The target was an MGMT family protein from Corynebacterium pygosceleis: MRRLRRASASIPEGMWASYGDVGAAIGTGARAVGTMLATGAGFTGAHRILRADGTVSEGFRWADDGDDRDPRSLLVAEGVVFTGAGRAARICRMEVDELRALISAPSPPG

The starting nanobody, numbered sequentially along its chain, was: QVQLVESGGGVVQAGGSLRLSCAASGSFSYIEAGAWYRQAPGNVRRLVAAIRMEDGFTNYEDSVRGRFTISRDNAENTVSLQMNSLKPEDTAIYYCNVEWIYAETRESELSWGQGTQVTVSS

Structure prediction before any mutation:
């Protein structure tokens, strides 16, 4: 859970990563990431974790049941470009090595 | 496979302007989206601006909004970044990134430029 919270918080606004990318960065698989997001709390940036094809998972849920924000609309507002096929563009996708580096970096002051 | 030719970097005084250009060539059907990233020393590479090639929809990092303009030329397969009102904080290596497609397979691929240095002096 701690590694996943750090990983999700490390994905910048305007970018996304797949469940598999996050799994590779923290040493687990895509299904385990999906399960931890569905059952855990305290995640920042969970909406930036998408299916590998750039789509919001049909099973995506906010941790707060009262939260009805549209994850795709949030991604657009944050700067993620969606292609004509309705998929988050790969030019906005984090590479696993970049995500690993951010997870390992010291927290910046402020 | 796609080759990217980046140009337009250099040294400029604060308040000045530069135009970066990225031209894609090779065996592909079309470019679906293009972007410019930058990496300052000691920092991670961050998205600066992105454009959807089909209709020109754009998005920008907040710190460059109003100063930088990303544009495309579909006939020349080119993505450009006009950088105005440059600040020392804009000093970084700038990278072009494109998502291109073979229409026959509908597979997409990414290509990165080698990077071009932009230095803004006081």
């Amino acid at each position: 859970m701690r590694r996943l919270r750090r990983a999700s918080a490390s994905i910048p606004e305007g970018m996304w990563a797949s469940y598999g990318d996050v799994g590779a960065a923290i040493g687990t698989g895509a299904r385990a990431v999906g399960t931890m997001l569905a059952t855990g709390a305290g995640f920042t940036g969970a909406h930036r974790i998408l299916r590998a094809d750039g789509t919001v998972s049909e099973g995506f849920r906010w941790a707060d049941d009262g939260d009805d924000r549209d994850p795709r609309s949030l991604l657009v507002a944050e700067g993620v470009v969606f292609t004509g096929a309705g998929r988050a563009a790969r030019i906005c996708r984090m590479e696993v090595d970049e995500l690993r580096a951010l997870i390992s970096a010291p927290s910046p002051p402020g | 496979q796609v080759q990217l030719v980046e140009s337009g970097g250099g040294v400029v005084q604060a308040g000045g302007s530069l135009r970066l250009s990225c031209a894609a060539s090779g065996s592909f059907s079309y470019i679906e989206a293009g972007a410019w990233y930058r990496q300052a020393p000691g920092n991670v590479r961050r998205l600066v601006a992105a454009i959807r090639m089909e209709d020109g929809f754009t998005n920008y990092e907040d710190s460059v909004r109003g100063r930088f303009t990303i544009s495309r030329d579909n006939a020349e397969n080119t993505v450009s970044l006009q950088m105005n009102s440059l600040k020392p904080e804009d000093t970084a290596i700038y990278y072009c990134n494109v998502e291109w497609i073979y229409a026959e397979t509908r597979e997409s691929e990414l290509s990165w430029g080698q990077g071009t240095q932009v230095t803004v002096s006081s």

All structures and binding outcomes here are predictions, with no experimental measurements behind them.

Within the binder, Gly34Arg/Asn97Phe greatly decreased predicted affinity. Asn97 had packed against target Ile91, which Gly34 only grazed, and the mutant had no reliable pose. Two large side chains may have crowded Ile91, though neither was tested alone. The starting sequence remained the template, the best design so far and the basis for further mutations.

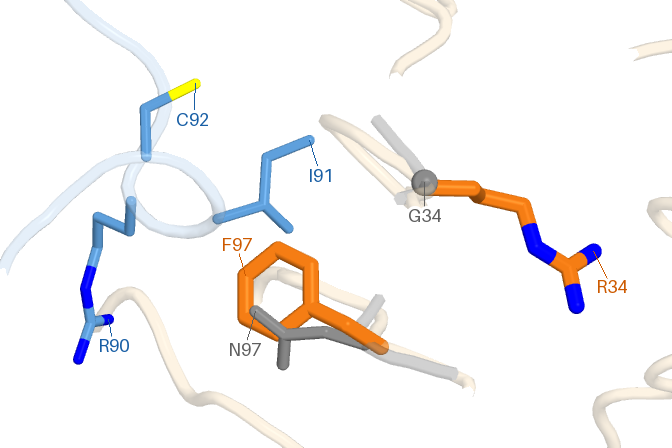
Gly34Arg/Asn97Phe overlaid on the template pose near target Arg90, Ile91 and Cys92, with old side chains gray, new ones orange and target residues blue. Only one of the repeated predictions is pictured each time, with dashes for its possible hydrogen bonds; only those that persist from model to model count as bonds in the text.

Following Asn59His/Glu99Tyr, predicted binding was far weaker than the template's. Asn59 had rested on target Gly79, while Glu99 lay against target Ala89 and Arg90 and hydrogen-bonded to the Arg90 backbone. Rings may have fitted these loop contacts poorly, but no dependable pose emerged to show it.

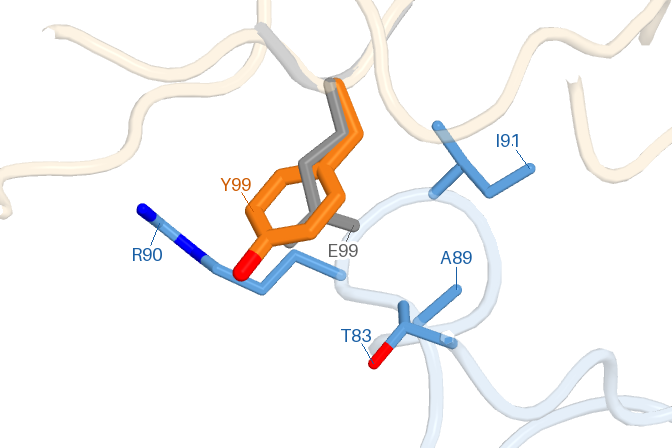
Glu99Tyr overlaid on the template pose beside target Thr83, Ala89, Arg90 and Ile91.

Introducing Glu32Thr/Leu110Gly sharply lowered predicted affinity and left the binder's placement uncertain. Glu32 had packed against and hydrogen-bonded to target Thr83, and Leu110 had covered target Arg90 and Ile91. Threonine has less reach and glycine no side chain, so either mutation could have removed support.

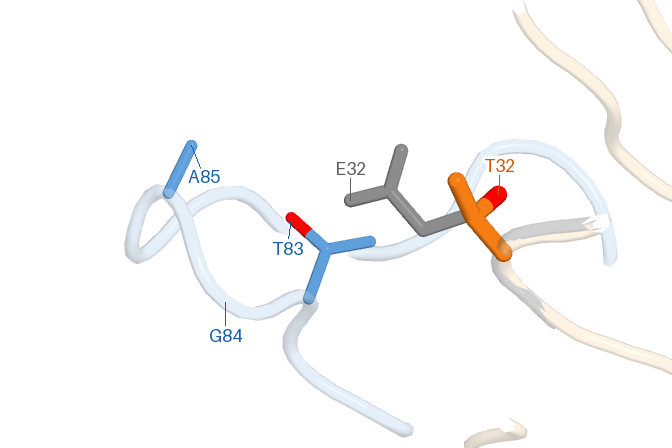
Glu32Thr overlaid on the template pose near target Thr83, Gly84 and Ala85.

Taken on its own, Phe57Leu appeared binding-neutral in the prediction. Phe57 in CDR2 had only brushed target Val76, and leucine made no lasting contact, suggesting that this touch contributed little. The template kept phenylalanine.

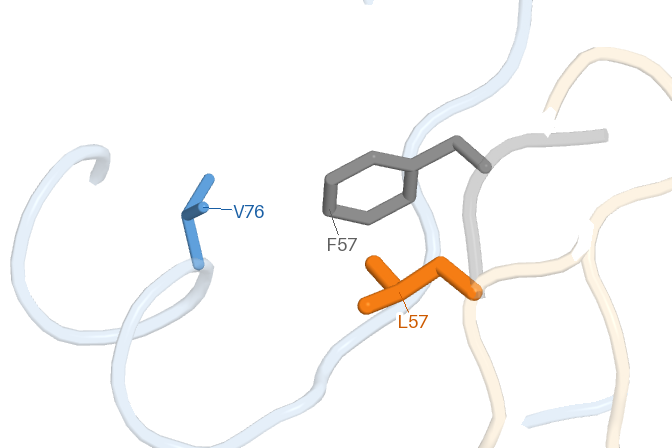
Phe57Leu beside target Val76.

The Gly34Pro/Leu110Ile change greatly decreased the binder's computed affinity, and no reliable pose remained. Both positions had bordered target Ile91, with Leu110 also against target Arg90. Proline restricts the backbone and isoleucine branches closer to it than leucine does, so either might have disturbed the fit.

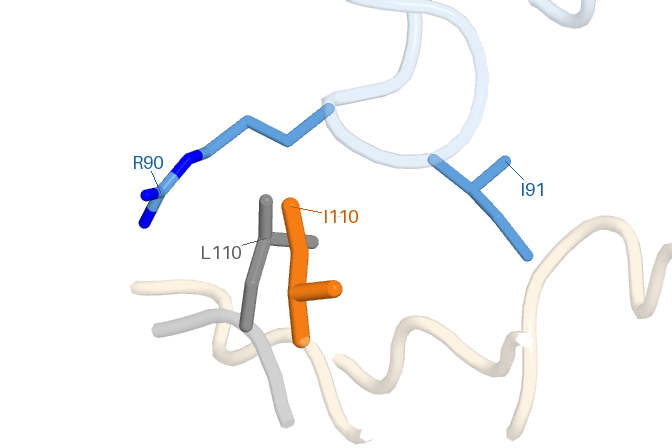
Leu110Ile beside target Arg90 and Ile91.

Following Phe57Trp/Asn97Phe, the target was expected to be bound far less well than by the template. The light touch of Phe57 on target Val76 and the packing of Asn97 on target Ile91 gave way to an uncertain pose. Phe97 was shared with the first design, which cast suspicion on bulk there without isolating it.

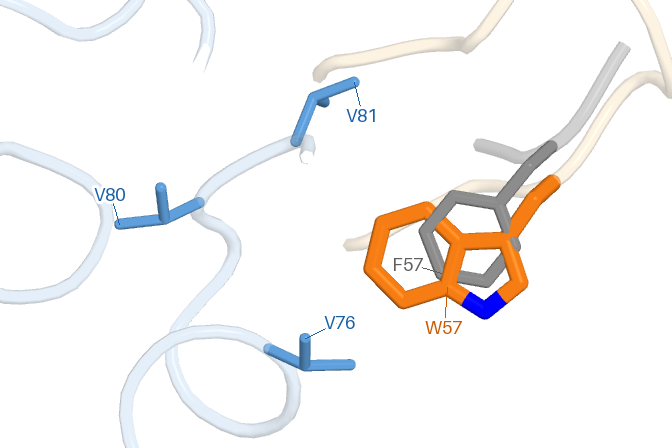
Phe57Trp near target Val76, Val80 and Val81.

Introducing Ala33Trp/Leu110Phe lowered modelled affinity by a wide margin. Ala33 in CDR1 and Leu110 in CDR3 had both packed against target Ile91. The mutant could not be placed with confidence, perhaps because the space around that isoleucine could not accommodate one or both rings.

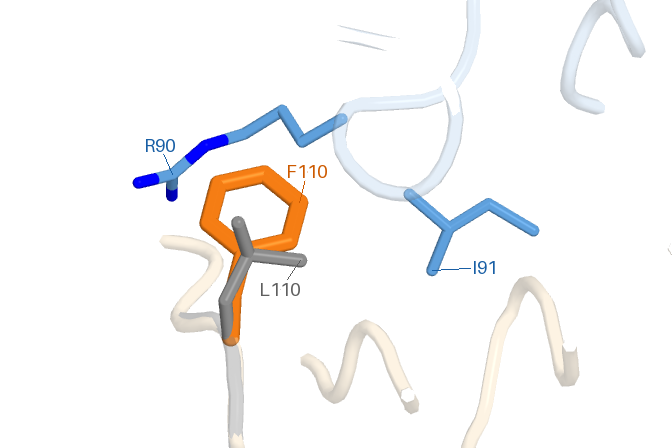
Leu110Phe overlaid on the template pose at target Arg90 and Ile91.

Taken as a pair, Met53Phe/Ser108Asn appeared to favor predicted binding, and this design became the template. Neither methionine nor phenylalanine at 53 contacted the target consistently, and Asn108 kept the hydrogen bond that the Ser108 backbone had made to target Arg90. These contacts did not explain the gain or show which mutation produced it.

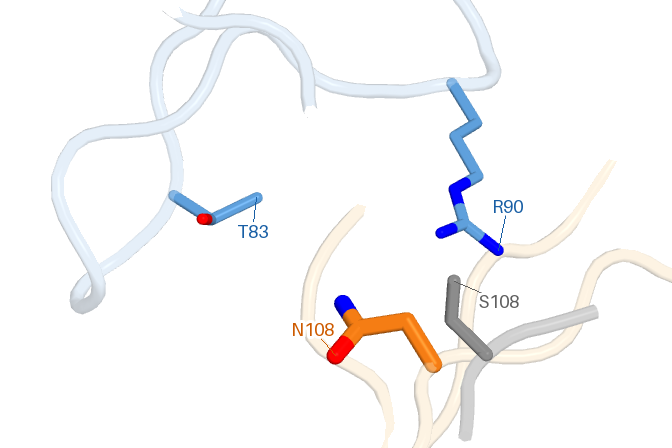
Ser108Asn near target Thr83 and Arg90.

Within this new template, Glu32Asp decreased predicted affinity. Aspartate still packed against target Thr83, but elsewhere binder Phe57 lost its packing on target Val81 while binder Asn97 gained packing on target Ile91. Since the charge was unchanged, the shorter side chain may have shifted how the binder sat.

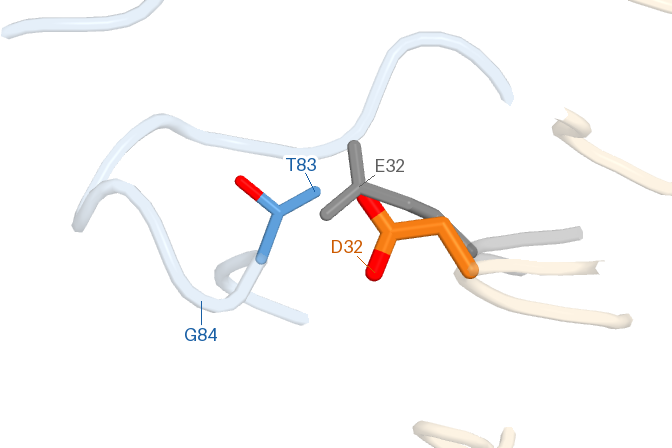
Glu32Asp beside target Thr83 and Gly84.

Following Asn108Gln, modelled binding was weaker than the template's. The backbone at 108 still hydrogen-bonded to target Arg90, but binder framework residue Tyr37 no longer packed against target Met15. The extra methylene apparently suited this site less well, although its link to the lost contact was unclear.

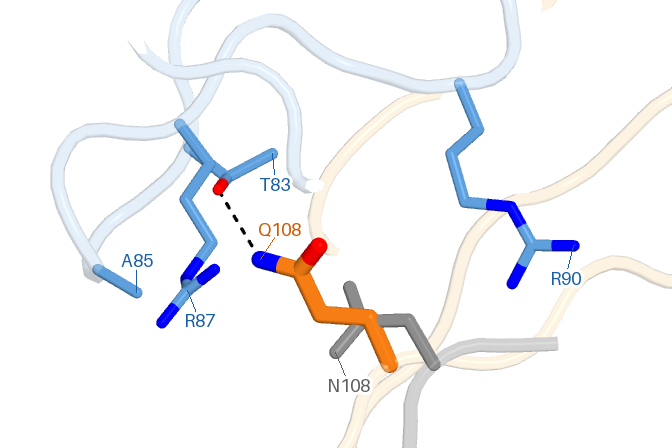
Asn108Gln near target Thr83, Ala85, Arg87 and Arg90.

Introducing Gly34Tyr/Leu110Val lowered computed affinity. Tyr34 only grazed target Ile91, as glycine had, while Val110 kept target Arg90 but lost Ile91. Reduced hydrophobic cover was a plausible cause, though it was not isolated. The pose survived a tyrosine at 34, so size alone there was unlikely to explain the earlier losses.

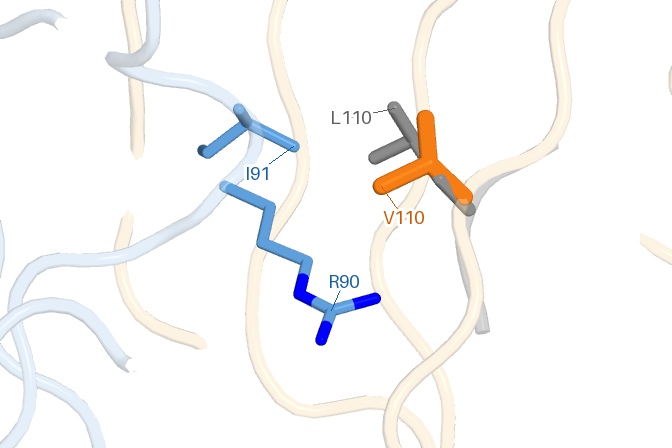
Leu110Val beside target Arg90 and Ile91.

Taken together, Ala35Phe/Asn97Leu appeared to disfavor predicted binding strongly. Ala35 had packed against target Ile91, with Asn97 lightly touching it, and the mutant had no trustworthy pose. Added hydrophobic surface might seem to suit an isoleucine, but there was probably too little room for it.

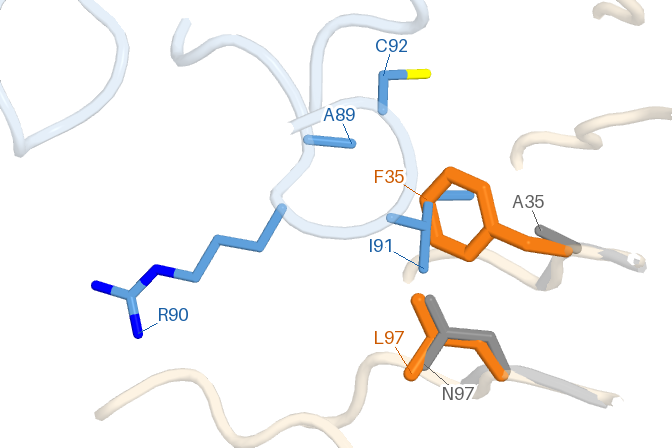
Ala35Phe/Asn97Leu overlaid on the template pose near target Ala89, Arg90, Ile91 and Cys92.

Within the binder's CDR2, Ala50Tyr greatly decreased predicted affinity. Alanine had made glancing contact with target Val81, Ile91 and Cys92, whereas tyrosine left the pose unresolved. Those light contacts probably marked a tight space rather than a cavity large enough for a ring.

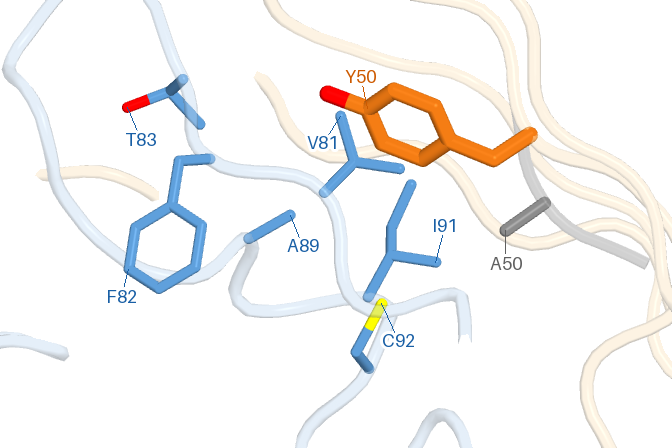
Ala50Tyr among target Val81, Phe82, Thr83, Ala89, Ile91 and Cys92.

Following Glu99Gln, the target was predicted to be bound better than by the template, and the mutation was carried forward. Gln99 kept the packing on target Ala89 and the hydrogen bond to the target Arg90 backbone. It no longer packed against Arg90, but binder Asn108 gained a further hydrogen bond to that residue. Glutamate had shown no salt bridge to the arginine, so a neutral amide, able to donate as well as accept hydrogen bonds, may have been the better partner for the backbone.

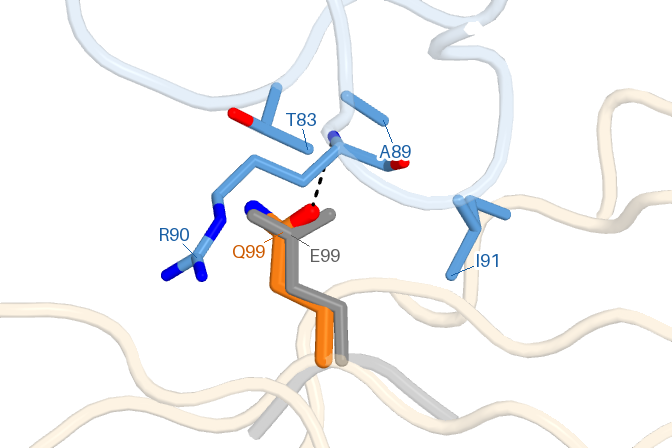
Glu99Gln beside target Thr83, Ala89, Arg90 and Ile91.

Introducing Ala35Ile steeply lowered expected affinity. Alanine's packing on target Ile91 gave way to an uncertain pose. As a single mutation, this tied the loss to position 35 and supported the inference that little more than a methyl group fitted there.

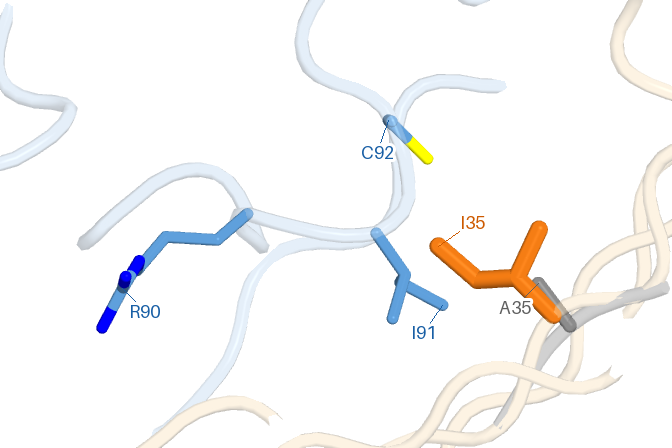
Ala35Ile overlaid on the template pose near target Arg90, Ile91 and Cys92.

Taken on its own, Arg52Ser appeared to favor computed binding, and it joined the template. Arginine had packed against target Val81 and hydrogen-bonded to the target Phe82 backbone, while serine only skimmed both. In exchange, binder Glu54 gained a hydrogen bond to the target Gly84 backbone, and binder Gln99 packed against target Arg90. Removing the long side chain may have let the binder's loops settle more favorably.

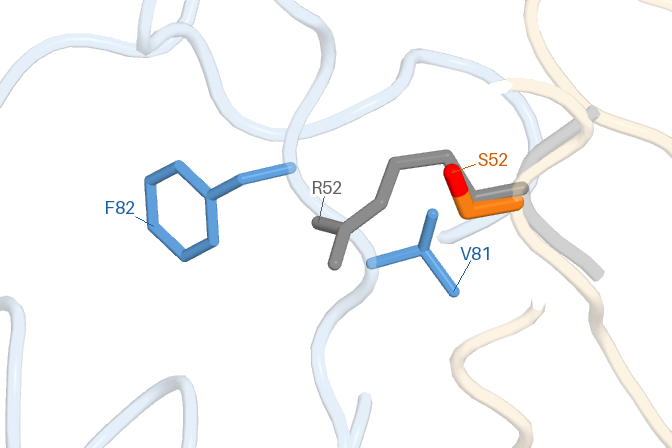
Arg52Ser beside target Val81 and Phe82.

Within the binder, Gln99Glu/Ala103Arg decreased predicted affinity and was not kept. Glu99 made the same contacts with target Ala89 and Arg90 as glutamine, and position 103 had no stable target contact before or after. Binder Asn108, however, lost its additional hydrogen bond to Arg90. This mirrored Glu99Gln and pointed to position 99, although an effect of Arg103 could not be excluded.

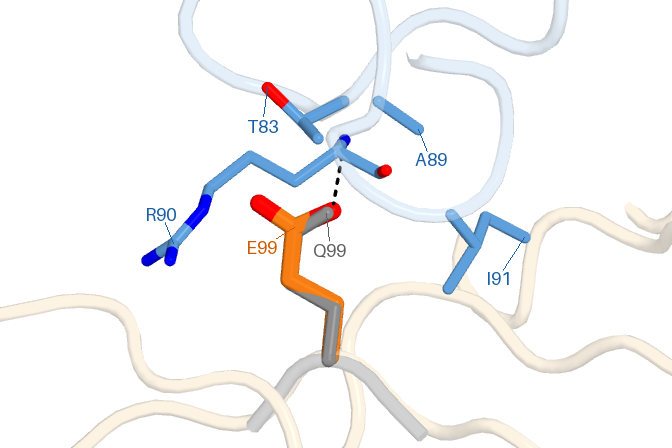
Gln99Glu beside target Thr83, Ala89, Arg90 and Ile91.

The best design carried Arg52Ser/Met53Phe/Glu99Gln/Ser108Asn. It was predicted to bind far better than the starting nanobody, with moderate confidence in the modelled interface. Its sequence was: QVQLVESGGGVVQAGGSLRLSCAASGSFSYIEAGAWYRQAPGNVRRLVAAISFEDGFTNYEDSVRGRFTISRDNAENTVSLQMNSLKPEDTAIYYCNVQWIYAETRENELSWGQGTQVTVSS

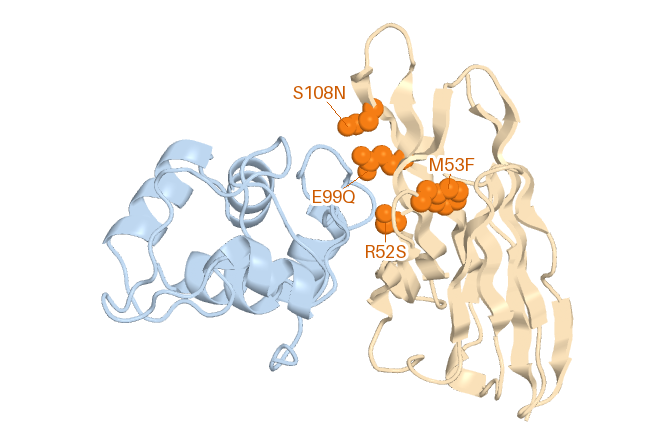
The final complex, with the target pale blue, the binder pale orange and the side chains of Arg52Ser/Met53Phe/Glu99Gln/Ser108Asn as orange spheres.

Overall, the predictions favored a binder fitted closely around the target loop bearing Arg90 and Ile91. Binder Ala33, Ala35, Asn97 and Leu110 packed around Ile91, and Tyr37 hydrogen-bonded to its backbone. The case for small side chains was clearest at binder positions 35 and 50, since 33, 34, 97 and 110 were changed only in pairs. At target Arg90, the predictions favored neutral amides, with glutamine over glutamate at binder position 99 and asparagine over glutamine at 108.

Along the target loop from Gly79 to Gly84, they favored glutamate over aspartate at binder position 32 and serine over arginine at 52, with binder Glu54, Phe57 and Asn59 supplying further contacts. The framework added untested contacts, with Val44 on target Glu98, Leu47 on target Met15 and a salt bridge from Arg45 to target Glu95. Above all, the predictions argued against adding bulk around target Ile91 and, less directly, against replacing binder Leu110.